Scientist: This site mixes greasy methionine and phenylalanine side chains with charged groups and exposed backbone. How does a nanobody cover the greasy parts while satisfying the polar ones?

The target is ferrous iron transport protein A from Eubacteriales: MMAYDEKRGMEMEINLDRLMPGFHGVVTSVNTDEMLRLRLRDFGLVTGTKVTVRYKSPDGGVTALELRGTVVALRTCELRKIRVRLI

The starting nanobody is: QVQLVESGGGLVQAGGSLRLSCAASGSTSSIRIVGWYRQAPGKERELVAAINGRGGGSYYADSVKGRFTISRDNAKNTVYLQMNSLKPEDTAVYYCAARRIGTRGLYWGQGTQVTVSS

Predicted complex (target, then binder):
């Protein structure tokens, strides 16, 4: 398995809803519906954006993301179709 | 250069436990993220758990959440995967992988076999 350290599929990508406090990620794709995608774009959540999870609500239903120096709280389910590379 | 060596695999009955170890050597201070992947015969490799190199947060795949725990011993440059309540579907070769600061690629270990019998 040593031969795959440069392959794209081995970049430790996860769905953003699974990102936990203490991790940083770089957005690799945004595959949400168009209305949500445009709203996320207004917050700067686009491919290439560095994101950090600030906290998650006790039931896990709300995720507070830190990006571009601001904090945006979103429903965690809205993040399922956003991919991030762990950094 | 980073080298990773897995250990702790073996044969265990369903419901049992194993602890995998991933010992890192070389330029280990540059490691940012360490993860465990698994690959069953005929299936694609999947990320099952990951930990920030500085002991921050942890990631778990849905299929193992609540049963597996990833942890790190910085003094030993070793990352562990504690696997509890093992099921036959956990049978796979488990690979440790690490990412260095500023790189996209991963360093990989050679893998350790885990076999869970029913």
């Amino acid at each position: 398995m040593m031969a795959y350290d440069e392959k794209r599929g081995m970049e430790m990508e996860i769905n953003l809803d699974r990102l936990m406090p203490g991790f940083h990620g770089v957005v690799t794709s945004v595959n949400t519906d168009e209305m949500l995608r445009l709203r996320l774009r207004d917050f700067g959540l686009v491919t290439g954006t560095k994101v950090t999870v600030r906290y998650k609500s006790p039931d896990g239903g709300v995720t507070a993301l830190e990006l571009r120096g601001t904090v945006v709280a979103l429903r965690t389910c809205e993040l399922r179709k956003i991919r991030v590379r762990l950094i | 250069q980073v080298q990773l060596v897995e250990s702790g695999g073996g044969l265990v009955q369903a419901g049992g436990s194993l602890r995998l170890s991933c010992a890192a050597s070389g330029s280990t201070s540059s490691i940012r993220i360490v993860g465990w992947y698994r690959q069953a015969p005929g299936k694609e490799r999947e990320l099952v758990a990951a930990i920030n190199g500085r002991g921050g947060g942890s990631y778990y795949a849905d299929s193992v959440k609540g049963r597996f725990t990833i942890s790190r011993d910085n003094a030993k440059n070793t990352v562990y995967l504690q696997m509890n309540s093992l099921k036959p579907e956990d049978t796979a070769v488990y690979y440790c992988a690490a990412r260095r600061i500023g790189t996209r690629g991963l360093y990989w270990g050679q893998g350790t076999q885990v076999t869970v019998s029913s």

Colleague: All structures and outcomes here are computed, not measured. Numbering runs sequentially along each chain, without an antibody scheme. Each step edits the baseline, the best nanobody so far.

Scientist: Binder Ala50 in CDR2 grazes target Phe23 and Leu86, and Ala97 in CDR3 grazes Met12. A50L with A97M: keep, cut or indifferent?

Colleague: Cut; predicted binding worsens. Leu50 rests against target Phe23 and Met97 against Met12, but binder Tyr37 loses its hydrogen bond to Met12's backbone, and Ile33 loses contacts. The added bulk may crowd them out.

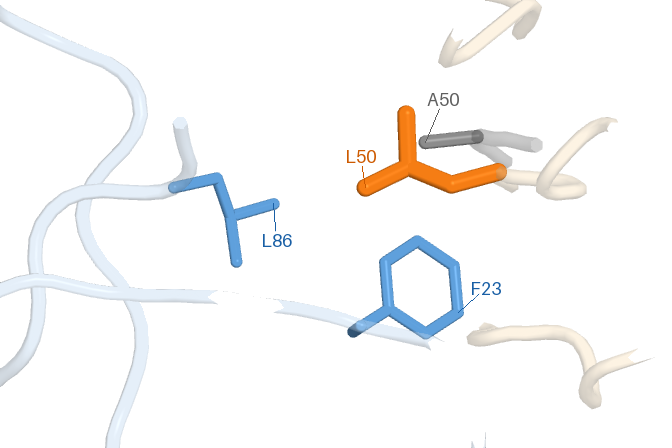
A50L near target Phe23 and Leu86, with the old side chain gray, the new orange and the target blue. Throughout, dashed lines are the polar contacts of just the one model drawn; only those that persist from model to model count as bonds in the text.

Scientist: Binder Arg99 in CDR3 hydrogen-bonds to the backbone of target Glu11 and Leu86. Is R99M, again with A97M, a poorer binder?

Colleague: Yes, far poorer in prediction, with no reliable placement. Methionine's side chain cannot donate those bonds, though A97M may contribute.

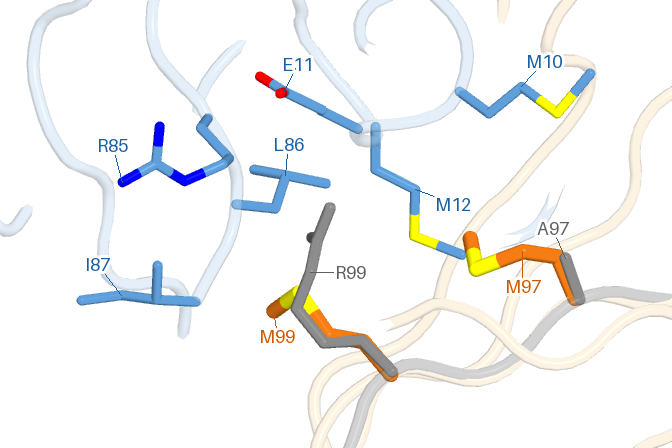
R99M and A97M, overlaid on the earlier pose, near target Glu11, Met12 and Leu86.

Scientist: Binder Ile33 in CDR1 contacts target Met12, Phe23 and Ile87, while Thr103 in CDR3 has no steady partner. Do I33V and T103E help?

Colleague: Yes, predicted binding goes up, and both enter the baseline. Val33 trades target Phe23 for Leu86, and Glu103 brushes Tyr4. Valine may fit this hydrophobic patch better, but either edit could be responsible.

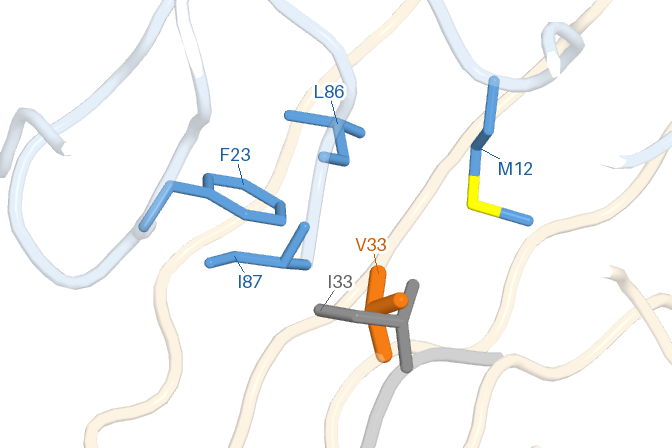
I33V among target Met12, Phe23, Leu86 and Ile87.

Scientist: Tell me whether V33L, in that patch, affects binding together with S58R. Binder Ser58 in CDR2 skims target Met20 and Phe23.

Colleague: It seems to: modelled binding weakens. Leu33 swaps target Ile87 for Phe23, and Arg58 finds no new partner. Leucine's shape may suit the patch less well.

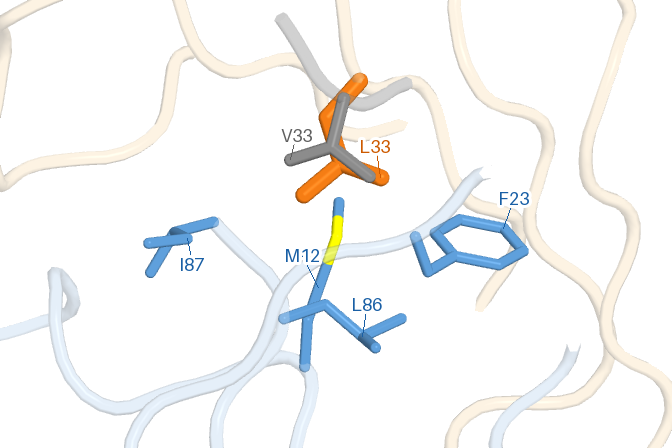
V33L among target Met12, Phe23, Leu86 and Ile87.

Scientist: Binder Arg32 in CDR1 grazes target Ile87, and Gly57 in CDR2 grazes Pro21 and Phe23. Should R32Y with G57R keep, gain or lose binding?

Colleague: It is likely to lose heavily; no dependable complex emerges. Position 57 may lack room for arginine, though Tyr32 could also be at fault.

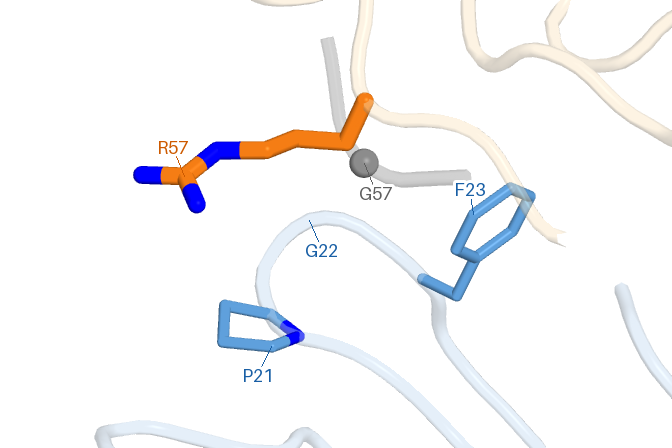
G57R beside target Pro21, Gly22 and Phe23.

Scientist: Binder Tyr59 in CDR2 lies against target Ile14, Arg18 and Phe23, and Leu106 in CDR3 against Glu11 and Met12. Characterise Y59A with L106R.

Colleague: Severely impaired predicted binding. Arg106 forms salt bridges with target Asp5 and Glu11, but the pose shifts, Ala59 makes only faint contact, and binder Val33 and Tyr37 lose contacts with Met12. Exposed charge pairs probably cannot repay the lost hydrophobic burial.

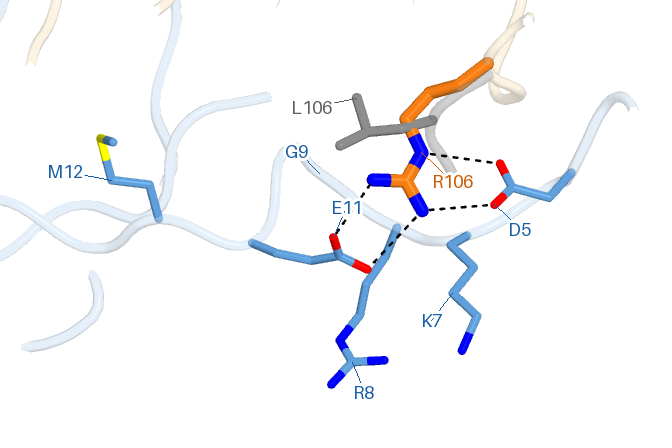
L106R near target Asp5, Glu11 and Met12.

Scientist: Binder Gly35 in CDR1 just reaches target Met12, and Gly57 still skims Pro21 and Phe23. Your call on G35R with G57D?

Colleague: Cut; predicted binding falls sharply, leaving no trustworthy pose. Both edits put charge and bulk beside nonpolar groups, so either could be costly.

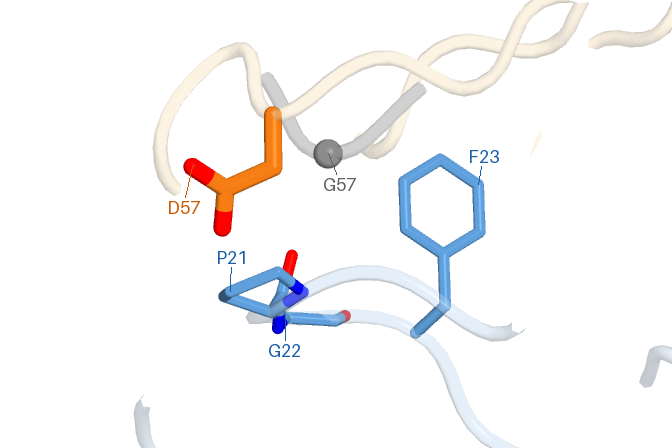
G57D beside target Pro21, Gly22 and Phe23.

Scientist: Binder Val34 in CDR1 lightly meets target Met12, as Ser58 does Met20 and Phe23. Is V34T with S58T a poorer binder?

Colleague: No, it is predicted to be better, and becomes the baseline. Both threonines stay marginal, but binder Val33 gains target Phe23, and Asn52 hydrogen-bonds to Ile87's backbone. They may act indirectly, through loop shape.

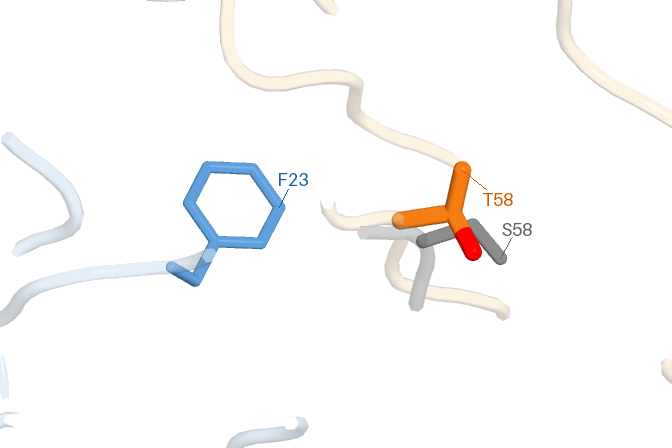
S58T near target Phe23.

Scientist: Binder Asn52 in CDR2 has that bond and touches target Phe23; Ser29 in CDR1 touches nothing steadily. Do S29F and N52P improve binding?

Colleague: Yes, in the model, and both are carried forward. Pro52 sits against target Gly22 and Phe23, while Phe29 remains unengaged. Binder Arg32 now bonds to Ile87's backbone, and Gly57 to Pro21's. Proline may stiffen the loop usefully, though its effect isn't isolated.

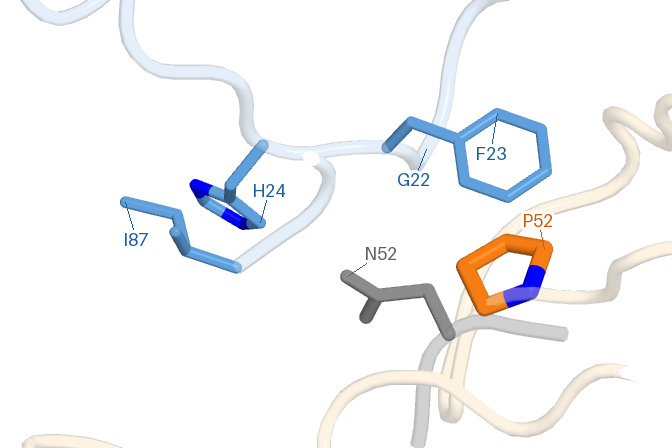
N52P near target Gly22, Phe23, His24 and Ile87.

Scientist: Besides Gly57's bond, binder Arg99 now bonds to the backbone of target Gly9, Glu11 and Leu86. Does G57V with R99K affect binding?

Colleague: It seems to: predicted binding drops steeply, and the placement becomes uncertain. Lysine keeps the charge but lacks arginine's fan of hydrogen-bond donors, and valine may strain the loop.

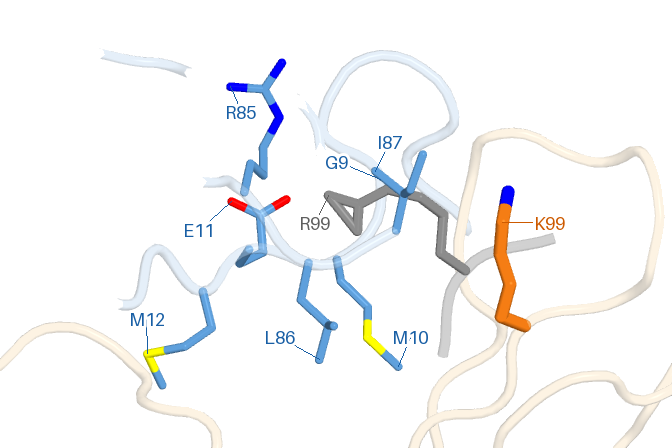
R99K near target Gly9, Glu11, Arg85 and Leu86.

Scientist: Binder Arg32 leans on target His24 and Ile87, and Gly57 holds Pro21. What is expected of R32G with G57S?

Colleague: A likely loss of binding. Ser57 still bonds to target Pro21's backbone and touches Phe23, but Gly32 has no steady contact. Losing the arginine is a plausible cause.

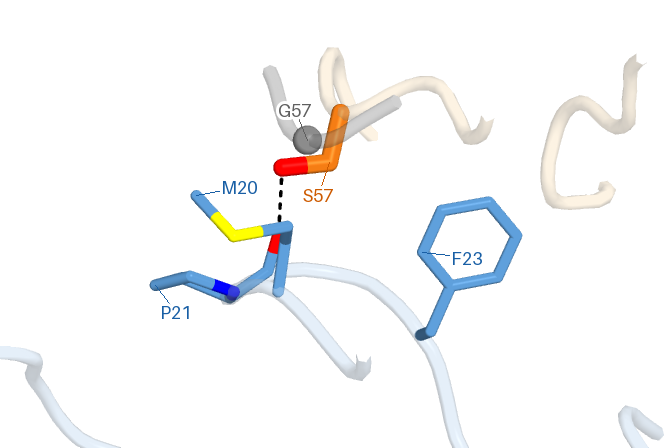
G57S near target Met20, Pro21 and Phe23.

Scientist: Binder Thr58 skims target Met20 and Phe23, and Arg100 in CDR3 has no lasting partner. Characterise T58A with R100L.

Colleague: Impaired binding is predicted. Contacts at both positions are unchanged, yet binder Arg32 loses its bond to target Ile87. The contacts don't explain why.

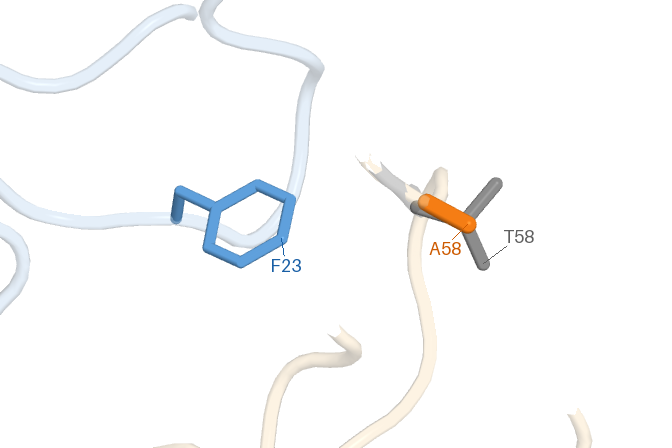
T58A near target Phe23.

Scientist: Binder Arg54 in CDR2 brushes target Gly22, and Arg99 has its backbone bonds. R54T with R99Y: keep, cut or indifferent?

Colleague: Cut; modelled binding is far worse, without a credible pose. A tyrosine hydroxyl probably cannot replace arginine's network.

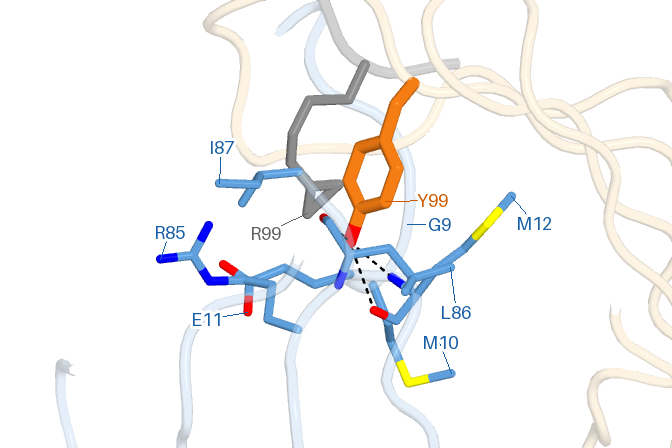
R99Y near target Gly9, Glu11, Arg85 and Leu86.

Scientist: Binder Val33 contacts target Met12, Phe23 and Leu86, and Tyr59 covers Ile14, Arg18 and Phe23. Is V33I with Y59S poorer?

Colleague: Yes, far poorer by prediction, with no settled pose. The starting design accommodated Ile33, so losing the aromatic ring is the stronger suspect.

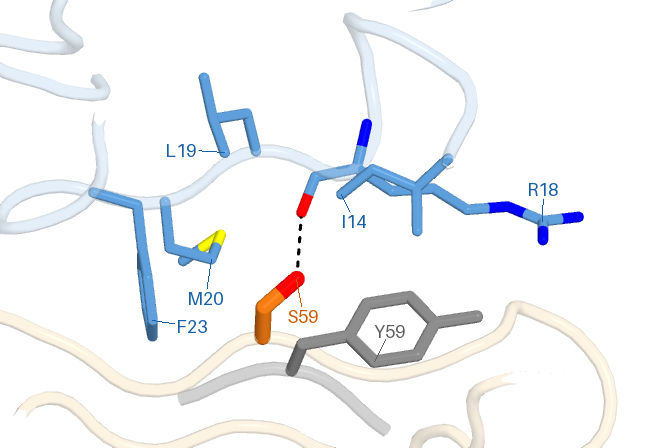
Y59S near target Ile14, Arg18 and Phe23.

Scientist: Binder Gly35 grazes target Met12, while Leu106 touches Gly9, Glu11 and Met12 and bonds to Asp5's backbone. Does G35S with L106I bind better?

Colleague: No, it is predicted to bind much worse. Ile106 keeps the bond but leaves target Glu11 and Met12 for Arg8. Ser35 holds nothing, and binder Val33 loses Met12 and Leu86. Either edit may disturb the fit around Met12.

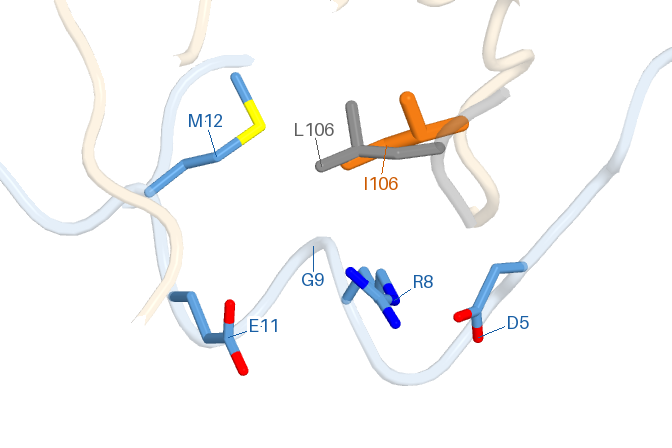
L106I near target Asp5, Arg8, Gly9 and Met12.

Scientist: In the binder's CDR3, Glu103 rests on target Tyr4, and Arg104 skims Tyr4, Glu6 and Gly9. Do E103D and R104K matter?

Colleague: They seem to: computed binding weakens greatly, and the pose is unresolved. Both charges are preserved, so side-chain length or shape may matter, though these few contacts hardly explain it.

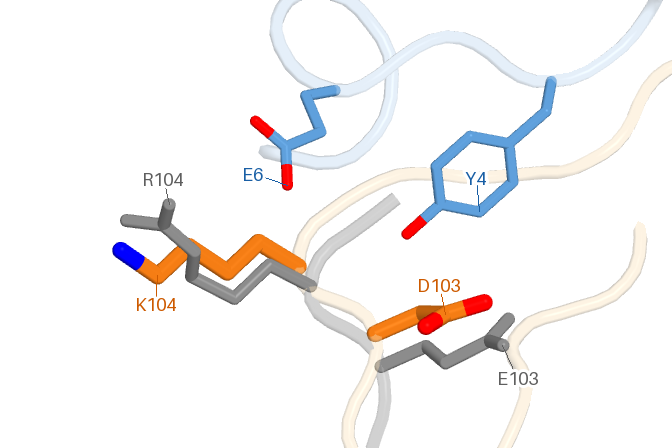
R104K and E103D, overlaid on the earlier pose, near target Tyr4 and Glu6.

Scientist: Binder Arg54 brushes target Gly22, and neighbouring Gly56 brushes Pro21. Should R54T with G56D keep, gain or lose binding?

Colleague: It is likely to keep it, and the baseline stays. Thr54 still grazes target Gly22, and Asp56 has no steady contact. This tolerance points to R99Y as the trouble in the earlier R54T pair.

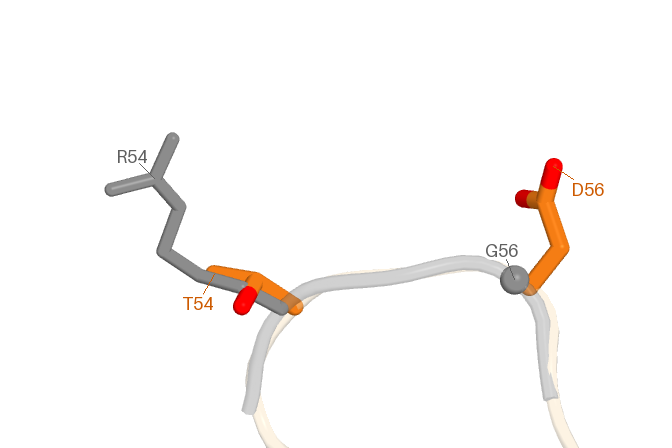
R54T and G56D, with no target residue close enough to be drawn.

Scientist: Which design is best overall?

Colleague: The one carrying S29F, I33V, V34T, N52P, S58T and T103E. It is predicted to bind far better than the start, with a confidently modelled interface.

Its sequence is: QVQLVESGGGLVQAGGSLRLSCAASGSTFSIRVTGWYRQAPGKERELVAAIPGRGGGTYYADSVKGRFTISRDNAKNTVYLQMNSLKPEDTAVYYCAARRIGERGLYWGQGTQVTVSS

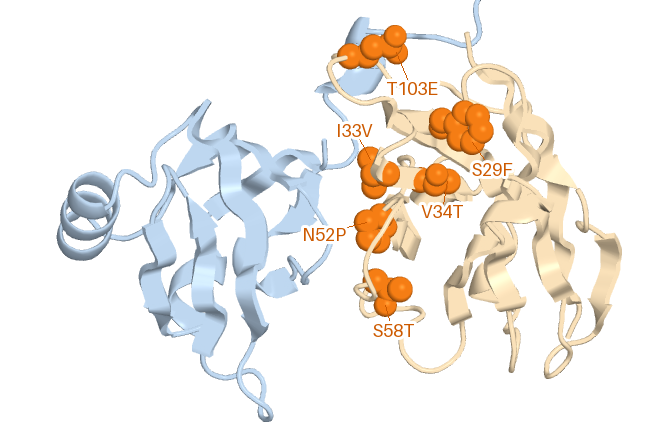
The final complex, with the target pale blue, the binder pale orange and changed side chains as orange spheres.

Scientist: So what does this target want?

Colleague: The predictions favor close-fitting hydrophobic cover of target Met12, Phe23 and Leu86 by binder Val33, helped by Tyr37 and Leu106 on Met12, and by Pro52 and aromatic Tyr59 on Phe23. They favor hydrogen bonds to the target's backbone from binder Arg99, Arg32, Tyr37 and Gly57. At the edges, binder Asp62 pairs with target Arg18, and Glu103 rests on Tyr4.

Edits came in pairs, so individual blame is tentative. Still, the predictions argue against enlarging binder positions 35, 50, 57 and 97, shrinking Tyr59, replacing Arg99 or Leu106, and assuming that a swap is harmless because it keeps the charge.